Interviewer: How does the starting design, a nanobody, sit on its target, a sulfotransferase family protein from Pseudoalteromonas?

Target: MTKHKFLVTGLPRTGTTSLCIAALGAGYKTAHTAYTRQALDCAEFIADTPVFADYEKLYALYPEVKIVHLTRDFEQWLPSIKRLMTAMKENLLSQKGGFNDTIKRCYLETFPDFDKHFEDDGYWRDCYCKHHDRVLSFAKMNHIPIIMVNLTATDAEQTLAEFIGVTQEKVTIPHVNIGGKVTAWKWFSHPNKVESTRNGKADKDTALFSMQVRSST

Starting design: EVQLVESGGGLVQPGGSLRLSCAASGFSVYTATVAWFRQAPGKEREGVSGIVPKQRLTYYADSVKGRFTISSDNAKNTVYLQMNSLRPEDTAVYYCARLKPKSLSLEDLSEVEYWGKGTLVTVSS

Designer: The structures and binding effects are all computed from modelled interfaces, not measured. The binder's CDR2 and adjoining framework lie along target residues K186 to P191, while CDR3 follows the target loop around H175. Numbering is sequential along each chain, not an antibody scheme.

Interviewer: Binder L57, in CDR2, rests against target F188 and H190. Does L57K leave the target bound more firmly?

Designer: No, far less firmly, by prediction. No reliable pose emerges, so there are no new contacts to read. Burying a charge beside those rings is probably costly.

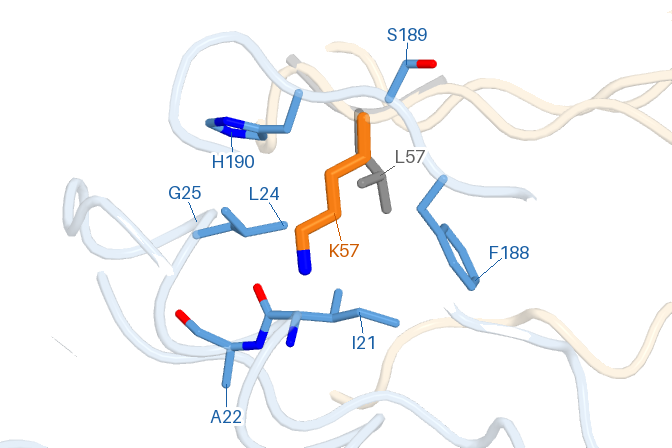
L57K laid onto the earlier pose near target I21, F188 and H190, with the old side chain gray, the new one orange and target residues blue. In every panel, a dashed line is a polar contact in that particular model; some don't hold up in repeat predictions, and the text doesn't count them.

Interviewer: Assume L57I and K102V are introduced. In CDR3, K102 forms a salt bridge with target E157, lies against H175 and pairs with its backbone. Is binding predicted to drop?

Designer: Yes, predicted to drop steeply. I57 only grazes the target. V102 keeps the backbone bond and meets target T172 and P174, but the salt bridge is gone. Looser packing, the lost charge or both could be responsible.

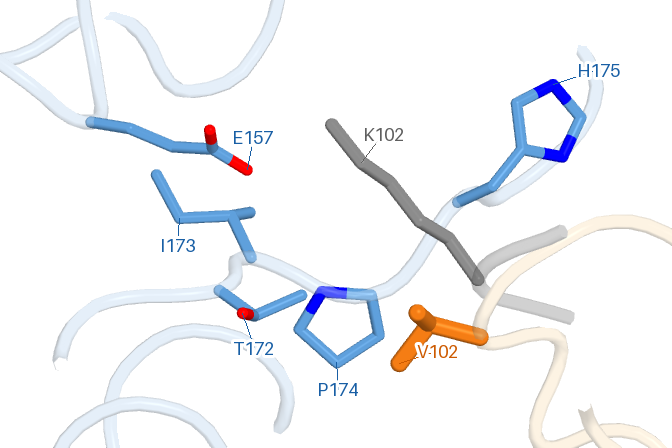
K102V with target E157, T172, P174 and H175.

Interviewer: T58, in CDR2, makes a backbone hydrogen bond with target S189. Would T58V be expected to raise or lower binding?

Designer: Neither; expected binding is about the same. Valine keeps the bond, which needs no particular side chain, and leans on S189. The starting design remains the running best.

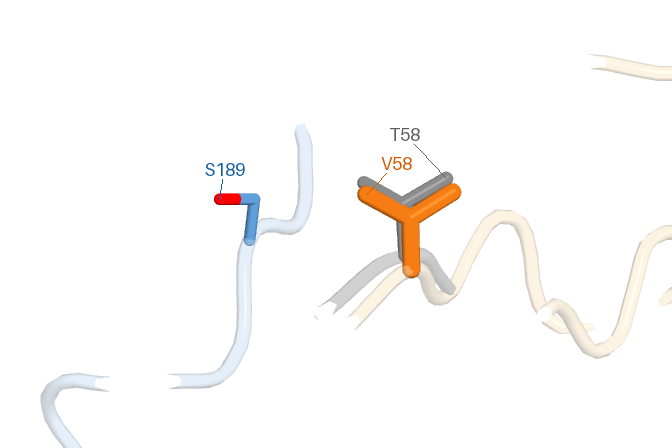
T58V beside target S189.

Interviewer: CDR2's Q55 hydrogen-bonds to target T172 and, through the backbone, H190. CDR3's D108 skims target I178. Does Q55I with D108A weaken or strengthen the grip?

Designer: It strengthens the predicted grip, and both mutations carry forward. I55 trades the T172 bond for packing against target G25 and keeps the H190 bond, while A108 settles onto I178. Both spots may suit nonpolar side chains, though neither mutation can take the credit alone.

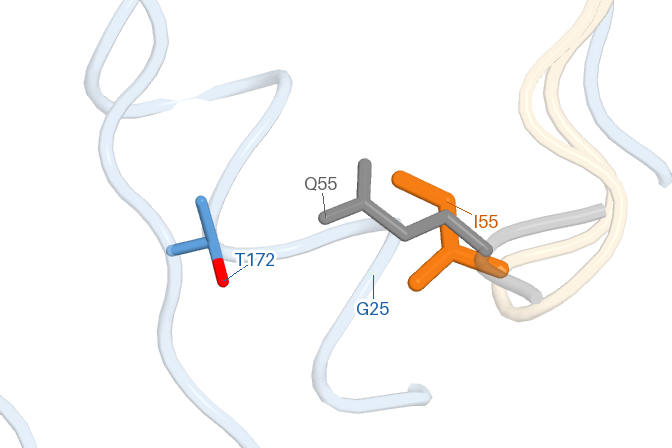
Q55I with target G25 and T172.

Interviewer: I55 now touches target G25, and its neighbour R56 lies on target P191. Up, down or flat: binding after I55H with R56K?

Designer: Down, the prediction says. H55 retains the G25 and H190 contacts, but K56 only brushes target S189 to P191. Losing arginine's broad packing surface may matter, as may histidine's polarity.

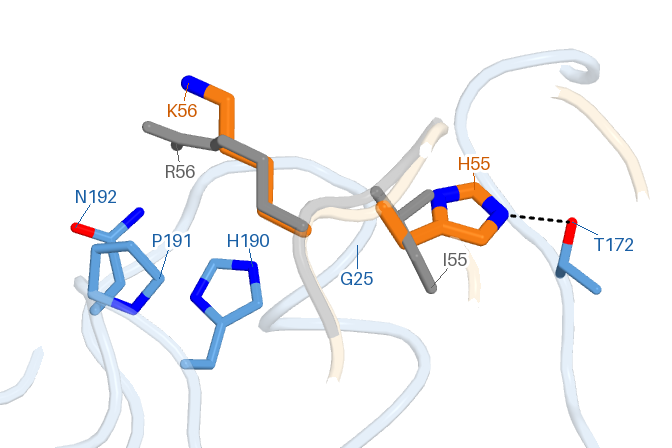
I55H and R56K with target G25, T172, H190 and P191.

Interviewer: In CDR3, L104 contacts target I21, P174 and F188 and bonds to the H175 backbone. E107 lies against target K181 and W187. Should I prioritize L104V with E107D?

Designer: Yes; predicted binding rises, making this the running best. V104 leaves I21 but adds a backbone bond to target N177, and D107 forms a salt bridge with K181. Binder S105 and E111 also bond to N177. Perhaps the shorter side chains let CDR3 sit closer to that loop.

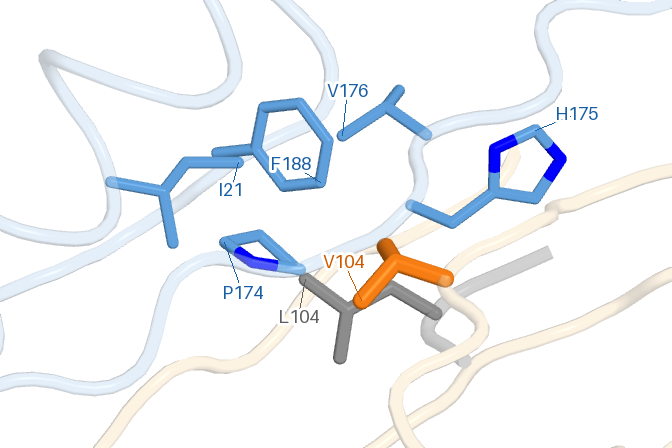
L104V with target I21, P174, H175 and F188.

Interviewer: With I55 still against target G25, does I55E hold the target more firmly than the running best does?

Designer: No, less firmly in the model. The H190 backbone bond survives, but the G25 packing goes. A carboxylate is probably a poor match for that small uncharged surface.

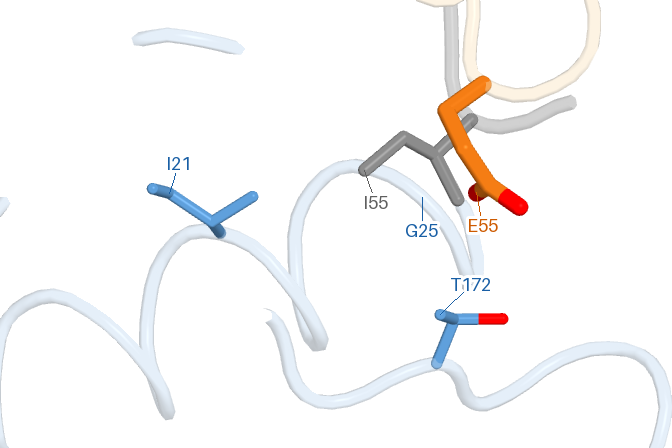
I55E with target I21, G25 and T172.

Interviewer: Suppose D107G removes the binder's salt bridge to target K181. Is binding predicted to drop?

Designer: No, it's predicted to stay about level, and D107 is kept. Glycine makes no lasting target contact, so the bridge seems to contribute little, perhaps because water competes for both charges.

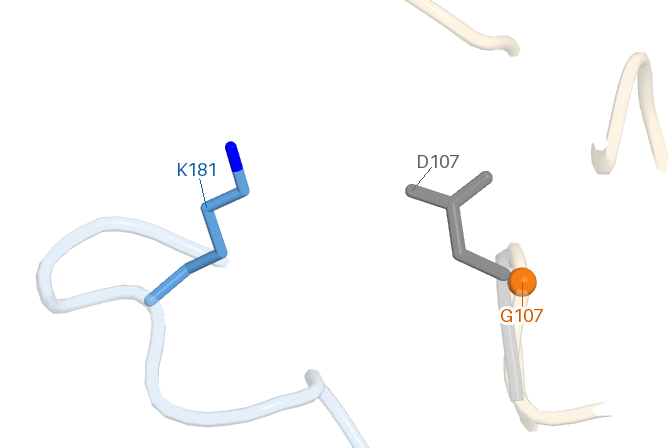
D107G beside target K181.

Interviewer: CDR3's S110 has no consistent target contact. Would you expect S110D to raise or lower binding?

Designer: Neither; computed binding hardly changes, and the running best stands. Aspartate just reaches target N177, probably too lightly to matter.

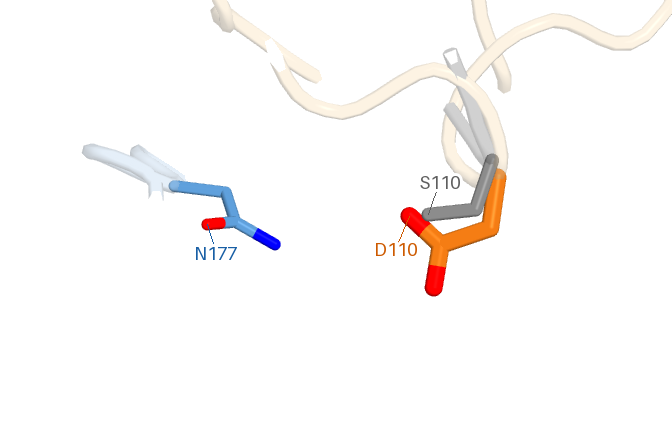
S110D beside target N177.

Interviewer: S105, also in CDR3, hydrogen-bonds to the backbone of target N177. Does S105G loosen or tighten the grip?

Designer: It tightens the modelled grip and joins the running best. Glycine itself only skims target N177, W187 and F188. However, binder V104 and D107 gain backbone bonds to N177, and V104 picks up target V176, even as the K181 bridge and binder E111's hold on N177 disappear. Glycine's flexibility may let the two backbones fit together more closely.

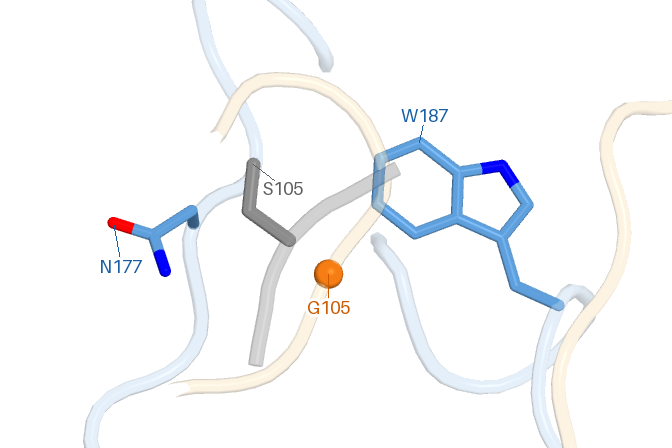
S105G with target N177 and W187.

Interviewer: In CDR2, L57 now sits against target I21 and F188, and Y59 against W187 and F188. Is binding up, down or flat after L57K with Y59K?

Designer: Far down, as predicted by the model, with no dependable pose. L57K alone has a similar effect on the starting design, so Y59K's share is unknown. This hydrophobic patch probably tolerates charge poorly.

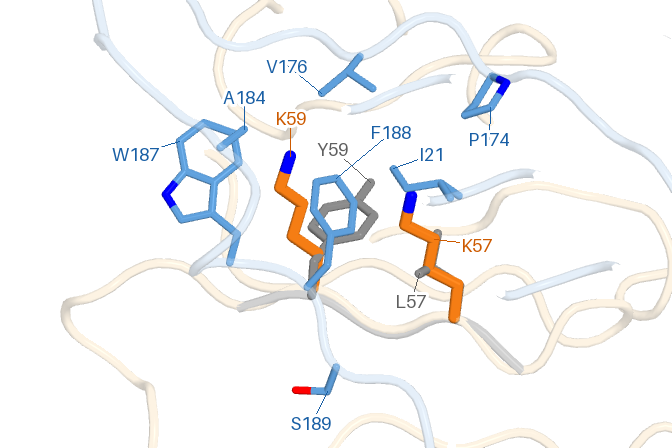
L57K and Y59K laid onto the earlier pose near target I21, W187 and F188.

Interviewer: Y59 covers those two target rings, while V104 touches target P174, V176 and F188 and pairs with the H175 and N177 backbones. Does Y59L with V104S deserve priority?

Designer: No; predicted binding falls, and the pose shifts. L59 meets target V176, I178 and F188 but leaves W187, and S104 has no stable partner. Binder K102 and D107 lose their backbone pairing, though new contacts form elsewhere. Serine may remove a nonpolar anchor for CDR3, but losing the tyrosine could contribute too.

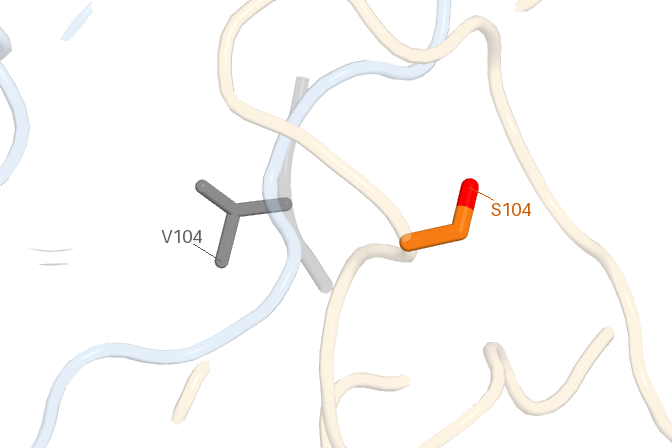
V104S with the old binder laid onto the new pose and no target residue near enough to draw.

Interviewer: I55 rests on target G25, and Y59 on W187 and F188. Does I55V with Y59P leave the target more firmly bound?

Designer: No, the predicted hold is much weaker. V55 keeps the G25 and H190 contacts, whereas P59 retains F188 but loses W187. Proline lacks the aromatic ring and constrains the backbone, making it the likelier cause, though this design doesn't separate the two.

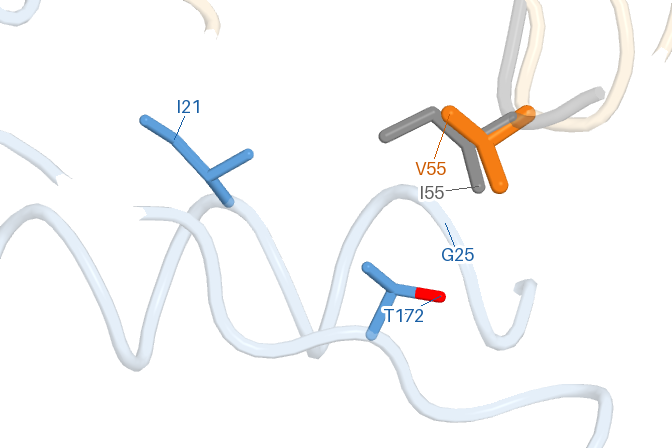
I55V with target I21, G25 and T172.

Interviewer: Assume L57F replaces the leucine lying against target I21 and F188. Is binding predicted to fall?

Designer: Yes, predicted to fall. F57 touches the same two residues, but binder V104 loses contact with F188. The larger ring may crowd a surface that CDR2 and CDR3 share.

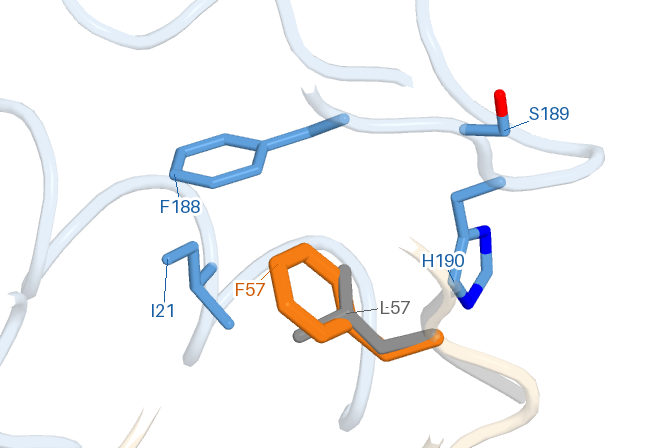
L57F with target I21, F188, S189 and H190.

Interviewer: Which design is best overall?

Designer: The one carrying Q55I, L104V, S105G, E107D and D108A. It is predicted to bind far better than the start, with a confidently modelled interface.

Final design: EVQLVESGGGLVQPGGSLRLSCAASGFSVYTATVAWFRQAPGKEREGVSGIVPKIRLTYYADSVKGRFTISSDNAKNTVYLQMNSLRPEDTAVYYCARLKPKSVGLDALSEVEYWGKGTLVTVSS

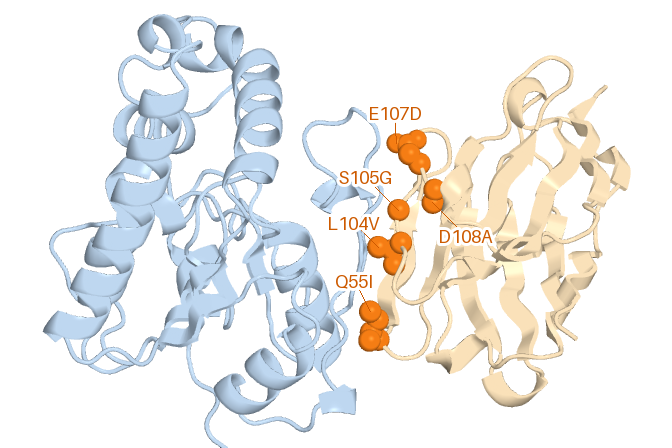
The whole final complex, with the target pale blue, the binder pale orange and side chains that differ from the start as orange spheres.

Interviewer: So what does this target want from a binder?

Designer: The predictions favor well-fitted nonpolar side chains: isoleucine at binder position 55 against target G25, leucine at 57 against I21 and F188, tyrosine at 59 across W187 and F188, and valine at 104 against P174, V176 and F188.

They also favor backbone pairing. Binder T58 and Y60 pair with target S189 and W187, and CDR3 pairs with target H175 and N177, apparently helped by glycine at 105. Binder D62 and K102 keep salt bridges to target K186 and E157, though neither is tested alone. The single mutations at 58, 107 and 110 matter little.

The predictions argue against glutamate at 55 and lysine or extra bulk at 57. Less certainly, since the evidence comes from paired mutations, they discourage replacing Y59 or making position 104 polar.